# Side-chain requirements of a minibinder against a bacterial DUF5615 protein

The binder covers a composite surface of its target, a bacterial DUF5615 domain-containing protein: an exposed strand edge and a neighbouring helix rich in acidic residues. The starting design, a 79-residue minibinder, pairs its strand with that edge and lays two helices against the adjoining surface.

Target sequence: MKFLIDECLSPELTKLAHAKGHGESSHVVWLGRAGLKDWELKPIILDGDWTFVTKNSVDFRGPAERPGAKGQYADVTLHAGLVCLNGPPGMDLELQIELFEQALDELEVDADLVNRVLEITWEEDALHTRRYQLPAIES

Starting design: QEYPENSERTFTRKQLKEMKRAMEIMRRLKAQFIRKYGNDPNSKAYREFKKQFKRLHYIKTAEEYAALIEQIKKDFGLQ

Computed backbone of the complex, before any changes:
């Protein structure tokens, strides 16, 4: 997979992706795209077919109870996947690595993330994983 | 058994450690599978292996991982 790691996450996650066989993965800073607003970053993510990795989940998928109702992906009909790493405010590098390693393990089992979101959440003493369609598929 | 389009799972730290150990073993089995059957994603053998590999999404305990690992070894003649 071709991951793009958001500016607020460590470039060490990019190195981890490379070590796990995702050698085309990059980081927003490595692309020279530091400081872009989310609306400026969105066309870069989509045009490059990037699987985007962020901790600012609400800015992209909107409120957790209604994914796609708001956020940058609200009007997106085709994307290569969104990975949300949800931890406490100010999560350190160790926790970022732990959450992203779990995401990589989940995707090794099932790599299908086209029009999907993978959420990895650390809360209290438990890790939660959630994978769902965005936009939602009507039956 | 169909895999749902949406999924949600919760892990304790102990369950995460058990999953990580199972993943290491499953990677070794996948390497053996590729040496024996090839790496053609359109082949019947690869599709069957991938289906068994995906069952990792639905299990969390050391006993469940061990049972899946043994079933894969048996089904594909792996070590």
């Amino acid at each position: 997979m071709k991951f793009l790691i958001d500016e607020c996450l460590s470039p060490e996650l990019t190195k981890l992706a490379h070590a796990k066989g995702h050698g085309e993965s990059s980081h927003v800073v490595w692309l020279g795209r530091a400081g872009l607003k989310d609306w400026e970053l969105k066309p870069i993510i989509l045009d490059g077919d990037w699987t985007f990795v962020t901790k600012n989940s609400v800015d992209f998928r909107g409120p957790a109870e209604r994914p796609g109702a708001k956020g940058q992906y609200a009007d997106v009909t085709l994307h290569a996947g969104l990975v949300c790493l949800n931890g406490p405010p100010g999560m350190d590098l160790e926790l970022q690595i732990e959450l992203f390693e779990q995401a990589l393990d989940e995707l090794e089992v099932d790599a299908d993330l086209v029009n999907r979101v993978l959420e990895i959440t650390w809360e209290e003493d438990a890790l939660h994983t959630r994978r769902y369609q965005l936009p939602a598929i009507e039956s | 058994q169909e895999y749902p389009e949406n999924s949600e799972r919760t892990f304790t730290r102990k369950q995460l450690k058990e999953m990580k150990r199972a993943m290491e073993i499953m990677r070794r089995l996948k390497a053996q599978f590729i040496r024996k059957y090839g790496n053609d994603p359109n082949s019947k053998a690869y599709r069957e292996f991938k289906k068994q590999f995906k069952r990792l999404h639905y299990i969390k305990t050391a006993e469940e991982y061990a049972a899946l690992i043994e079933q894969i070894k048996k089904d594909f003649g792996l070590q």

All structures and outcomes described here are predictions from a structural model and remain unverified by experiment. Each candidate is made from, and compared with, the template, meaning the best design so far. Substitutions are always in the binder, and residues belong to the binder unless assigned to the target.

## 1. L16R/K50I

L16R/K50I underperforms the starting design in silico and is discarded. In the first helix, Leu16 rests against target Leu127; arginine keeps that contact, reaches target Trp122 and forms a salt bridge with target Glu98. In the second helix, Ile50 loses the lysine's faint contact with target Glu108 and Val109. Placing a charge beside nonpolar groups may cost more than the bridge returns, although either substitution could be responsible.

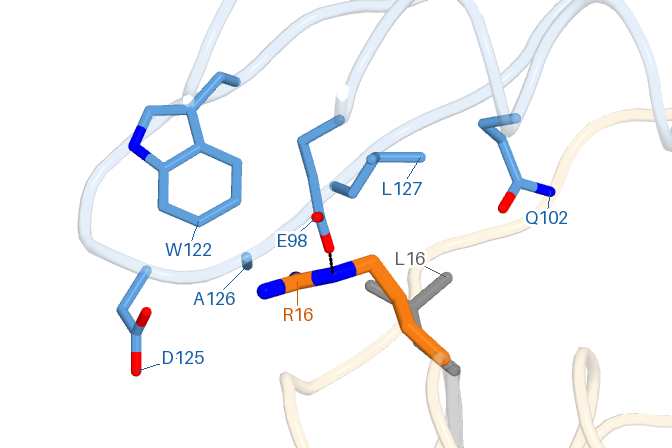
L16R near target Glu98, Trp122 and Leu127, with the old side chain gray, the new one orange and target residues blue. Only one of the repeated predictions is pictured each time, with dashes for its possible hydrogen bonds; a bond that most other predictions lack is treated as absent in the text.

## 2. M19Q/K50R

Computed binding goes up with M19Q/K50R. Met19 only grazes the target's acidic helix, whereas Gln19 hydrogen-bonds to target Gln102. Arg50 likewise turns a marginal contact into hydrogen bonds with the backbone of target Glu108 and Val109. Both plausibly supply partners for exposed polar groups, but their contributions are not separated. This candidate becomes the template.

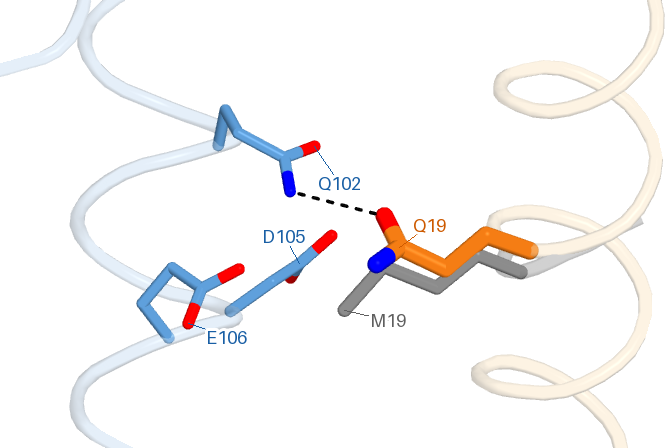
M19Q beside target Gln102, Asp105 and Glu106.

## 3. F11E/R13E

F11E/R13E is expected to reduce affinity sharply. In the template, Phe11 pairs backbone to backbone with target Leu127, while Arg13 lies against target Trp122 and bridges to target Glu98 and Asp125. Neither glutamate holds a stable contact, and the binder adopts a different pose. Charge repulsion and a disturbed strand pairing are both plausible causes. The template is retained.

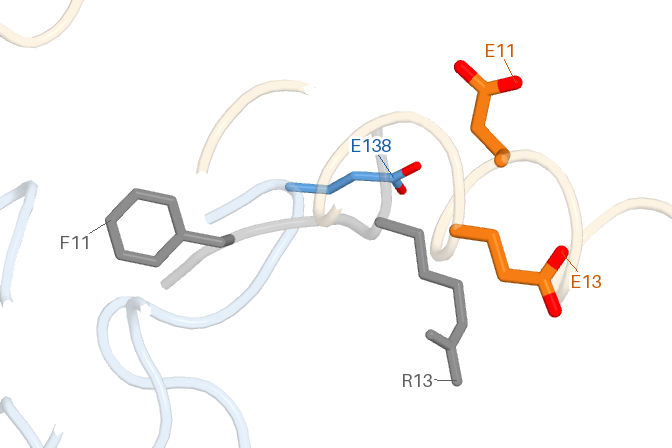
F11E/R13E with target Glu138, the old binder superimposed on the new pose.

## 4. R50W

R50W leaves computed binding essentially unchanged, so Arg50 stays. Tryptophan gives up the hydrogen bonds to the backbone of target Glu108 and Val109 and merely brushes those residues. The bonds therefore appear dispensable, which hints that Gln19 matters more in candidate 2.

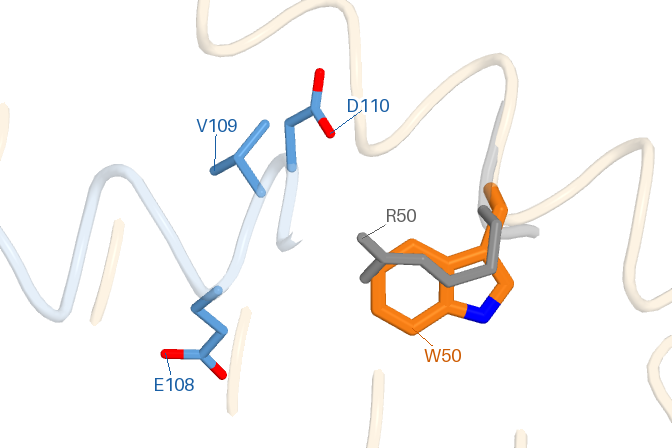
R50W beside target Glu108, Val109 and Asp110.

## 5. K30R

The K30R candidate outperforms the template in silico and replaces it. Lys30, in the first helix, has no persistent partner on the target, but arginine lies against target Glu108 and forms a salt bridge with it. Phe11 also gains contact with target Thr129. Because charge is conserved, the benefit probably comes from arginine's longer reach and broad guanidinium group.

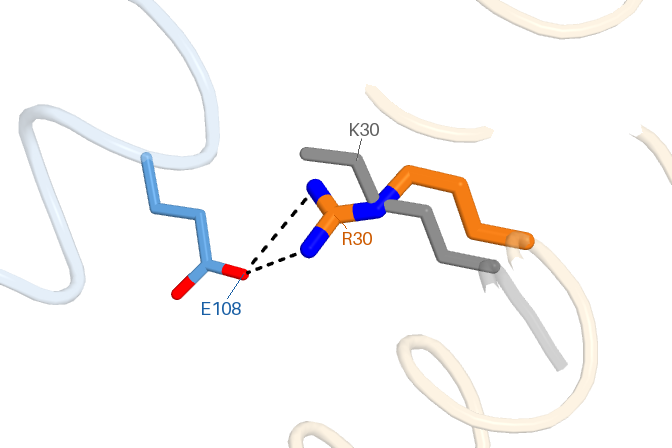
K30R and target Glu108.

## 6. E8Q/M23R

With E8Q/M23R, the design is much less likely to bind, by the model, and the pair is dropped. Strand position 8 skims target Thr129 and Arg130 with either side chain. The larger change is at Met23, which fits against target Asp105, Glu108 and Val109; arginine bonds to Asp105 but abandons the others. A salt bridge seems a poor exchange for this packing, although E8Q may contribute.

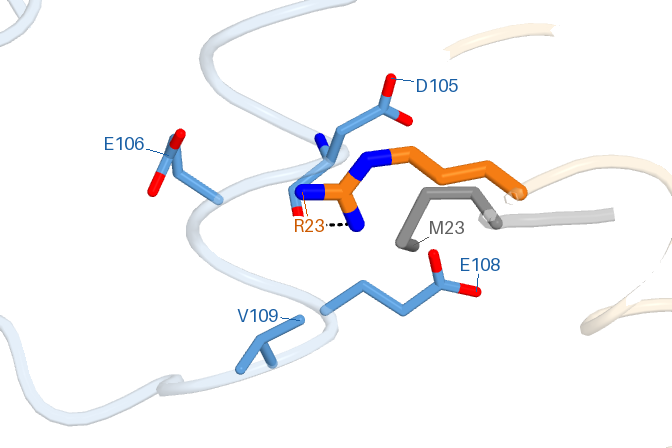
M23R among target Asp105, Glu106, Glu108 and Val109.

## 7. R9H/L16H

Computed binding falls steeply with R9H/L16H. His9 preserves the backbone pairing with target Thr129 but loses arginine's salt bridge to target Glu106. His16 still touches target Leu127 and adds hydrogen bonds to target Glu98 and Gln102. The missing bridge, a polar ring in place of leucine, or both may explain the decline. Neither substitution is kept.

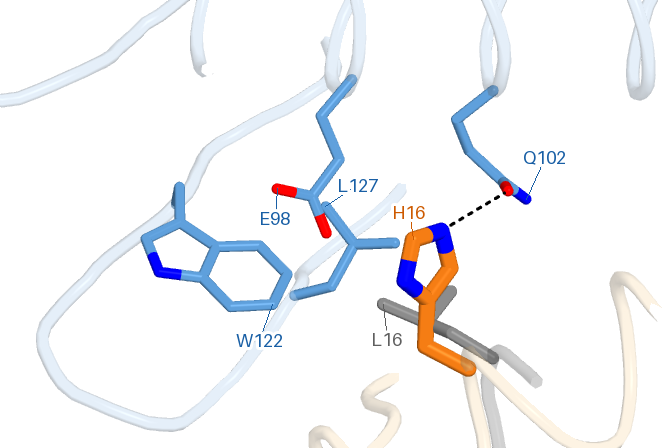
L16H with target Glu98, Gln102, Trp122 and Leu127.

## 8. K20N/K54V

K20N/K54V underperforms in silico by a wide margin and is set aside. The binder's Lys20 forms salt bridges with target Glu101 and Asp105, which the shorter, neutral asparagine cannot replace. Position 54 shifts from target Asp110 to Val109, while Met23 and Leu56 lose packing. Removing a positive charge opposite the acidic helix is a likely cause, though it is not tested alone.

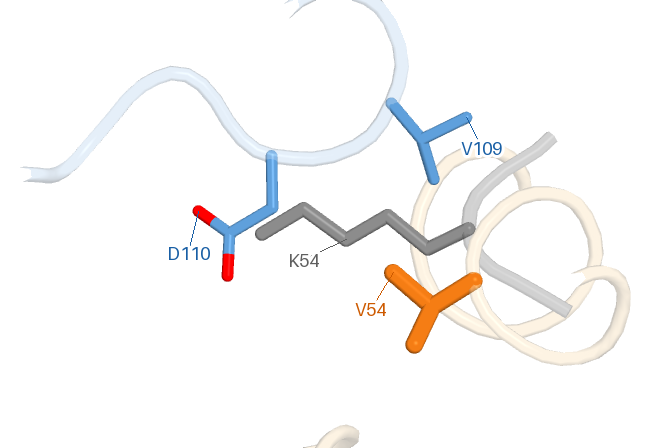
K54V beside target Val109 and Asp110.

## 9. N6D

N6D is expected to make little difference to affinity. Either loop residue rests on target Tyr132 and hydrogen-bonds to the backbone of target Gln133, suggesting that their similar shape matters more than charge. The template keeps Asn6.

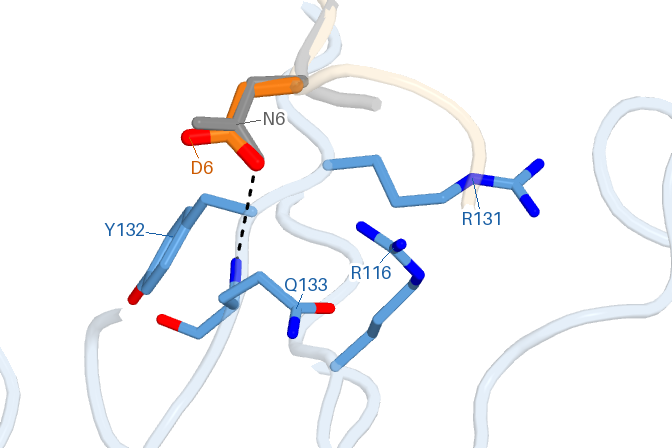
N6D near target Arg116, Tyr132 and Gln133.

## 10. H57G

By the model, H57G makes binding more likely, and it is carried forward. His57, in the second helix, hydrogen-bonds to target Glu106 and contacts target Val109 and Asp110; glycine retains only a glancing contact with Val109. Elsewhere, the binder's Lys20 gains a hydrogen bond to target Gln102. The local losses do not explain the improvement, though the histidine ring may fit awkwardly here.

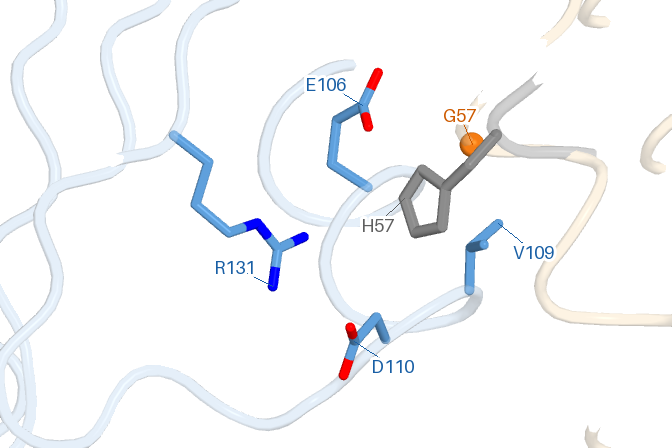
H57G with target Glu106, Val109, Asp110 and Arg131.

## 11. E5H

E5H performs on a par with the template in silico and is not adopted. The loop residue Glu5 makes only fleeting contacts, whereas histidine hydrogen-bonds to target Arg116 and lies against target Gln133. Interactions in this loop may be too exposed or mobile to add much.

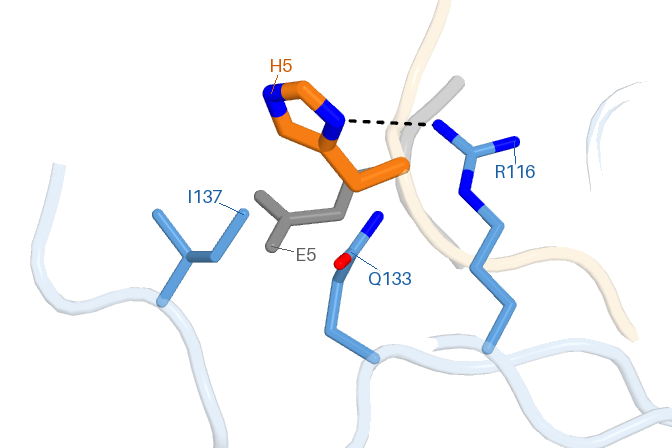
E5H near target Arg116, Gln133 and Ile137.

## 12. E5K/L56G

Computed binding goes down with E5K/L56G, leaving the template in place. Lys5 makes no lasting contact, and Gly56 gives up most of leucine's packing against target Val109. New hydrogen bonds from Arg50 and Tyr58 do not compensate. Glycine may remove useful nonpolar surface and loosen the helix, while lysine could be unfavourable near target Arg116.

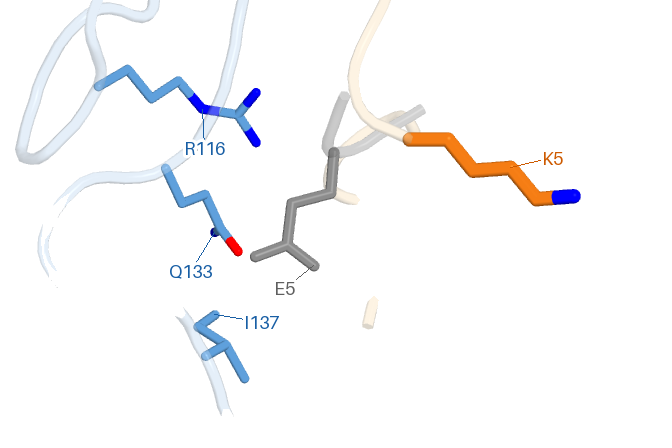
E5K near target Arg116, Gln133 and Ile137.

## 13. R27Q

R27Q is expected to reduce affinity. Arg27 forms salt bridges with target Asp105 and Glu108, despite lying close to the target's own Lys20. Glutamine relieves that repulsion and hydrogen-bonds to target Glu108, but the bridges disappear, as does the contact of Met23 with target Val109. Attraction to the acidic pair apparently outweighs the nearby like charge, and Arg27 stays.

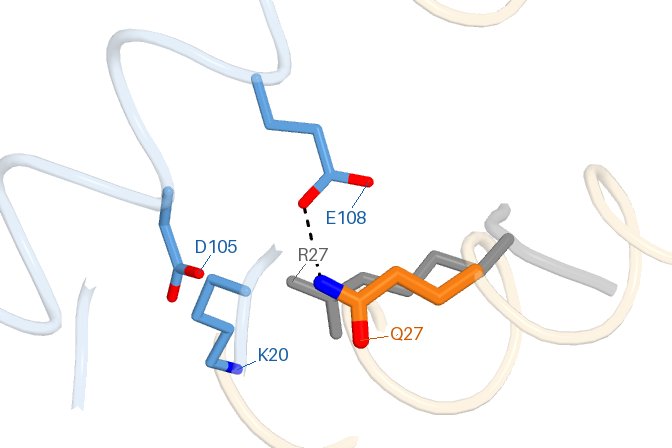
R27Q with target Lys20, Asp105 and Glu108.

## 14. L56F/G57N

L56F/G57N outperforms the template in silico and takes its place. Phe56 maintains the contact with target Val109 using a larger nonpolar side chain. Asn57 fits against target Glu106 and Val109 and hydrogen-bonds to the backbone of the former. A compact amide may suit this space better than the original histidine, but the gain cannot be assigned to either substitution alone.

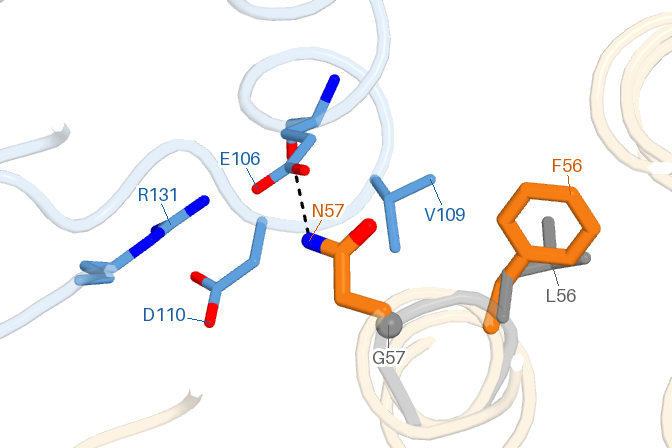
L56F/G57N beside target Glu106, Val109 and Asp110.

## 15. N57R

The model makes N57R less likely to bind, so Asn57 is retained. Arginine trades the contacts with target Glu106 and Val109 for a salt bridge to target Asp110, and brings its charge close to target Arg131. Repulsion may contribute; together with the histidine result, this also suggests that bulky residues suit position 57 poorly.

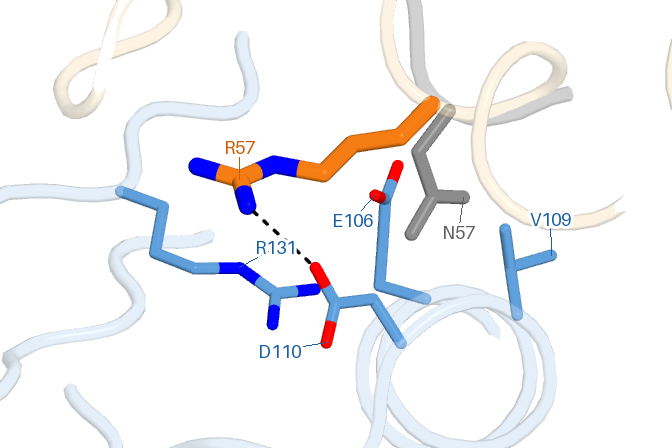
N57R among target Glu106, Val109, Asp110 and Arg131.

## 16. E5Y

Computed binding holds about level with E5Y. The hydrogen bond from the Glu5 backbone to target Arg116 gives way to tyrosine packing against target Ile137. As with histidine, a different contact brings no clear advantage, and Glu5 remains.

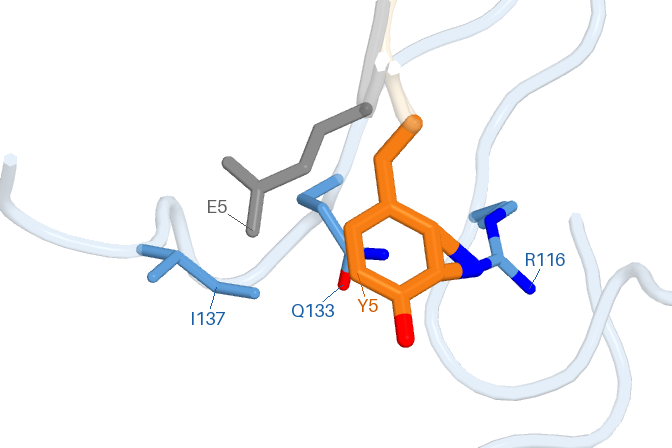
E5Y near target Arg116, Gln133 and Ile137.

## 17. T10Q/F53A

In silico, T10Q/F53A underperforms and is discarded. Gln10 loses threonine's hydrogen bond to target His128, and Ala53 scarcely reaches target Val109, which phenylalanine covers. Arg30 also disengages from target Glu108, although Lys54 gains a bridge to target Asp110. Losing either a strand-favouring threonine or the aromatic packing could account for the result.

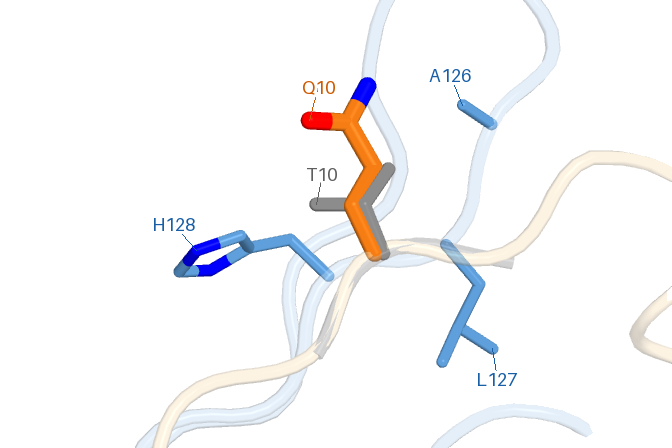
T10Q beside target Ala126, Leu127 and His128.

## 18. L16E/M23I

A large reduction in affinity is expected from L16E/M23I, which is not kept. Glu16 loses leucine's contact with target Leu127, and the binder moves, with position 23 leaving target Glu108 and Val109 for target Thr77 and Pro135. A carboxylate near target Leu127 and Glu98 may be unfavourable, and branched isoleucine may fit less well than flexible methionine.

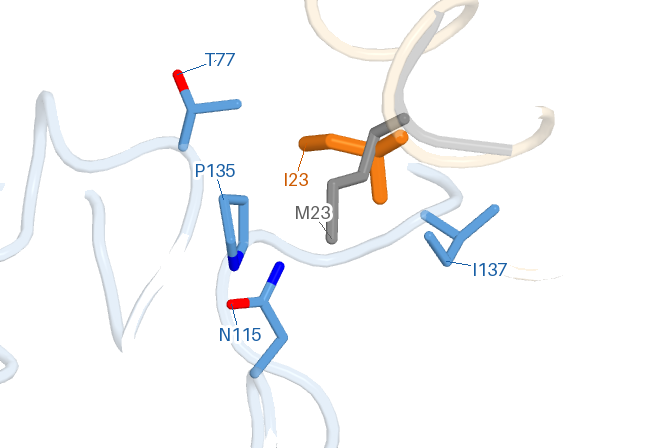
M23I with target Thr77, Asn115, Pro135 and Ile137, the old binder superimposed on the new pose.

## The resulting design and what the target favours

Candidate 14 is the best design overall. It carries M19Q/K30R/K50R/L56F/H57N, far outperforms the starting design in silico and has a confidently predicted interface.

Final sequence: QEYPENSERTFTRKQLKEQKRAMEIMRRLRAQFIRKYGNDPNSKAYREFRKQFKRFNYIKTAEEYAALIEQIKKDFGLQ

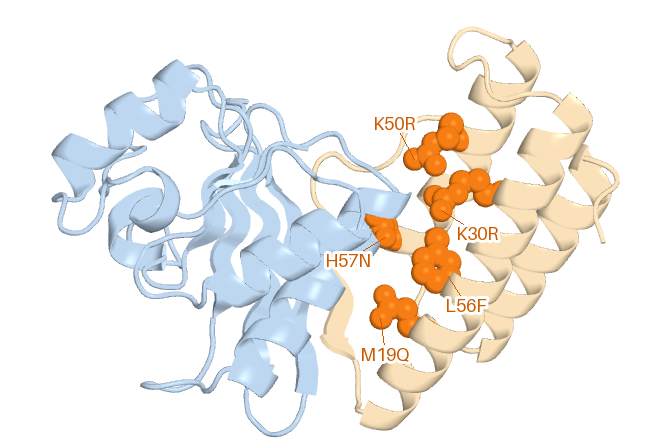
The final complex, with the target pale blue, the binder pale orange and side chains that differ from the start as orange spheres.

The predictions favour a binder that pairs the backbone of residues 7, 9 and 11 with target Arg131, Thr129 and Leu127, and presents positive charges to the acidic surface alongside. Arg9 meets target Glu106, Arg13 meets target Asp125, and the binder's Lys20, Arg27 and Arg30 together engage target Asp105 and Glu108. The evidence is clearest at positions 27 and 30, where single substitutions support arginine.

Between these charges, the model favours nonpolar packing: Leu16 on target Leu127, and Met23, Phe53 and Phe56 around target Val109. Neutral polar residues complete the interface, with Thr10, Gln19 and Asn57 hydrogen-bonding to target His128, Gln102 and Glu106, respectively. Positions 5, 6 and 50 tolerate some variation.

The predictions argue against bulky residues at 57 and, on the less certain evidence of paired substitutions, against acidic residues at 11 and 13, polar or charged residues at 16, replacing Met23, and trimming side chains at 53 or 56. An added salt bridge appears most useful when it leaves the existing packing largely intact.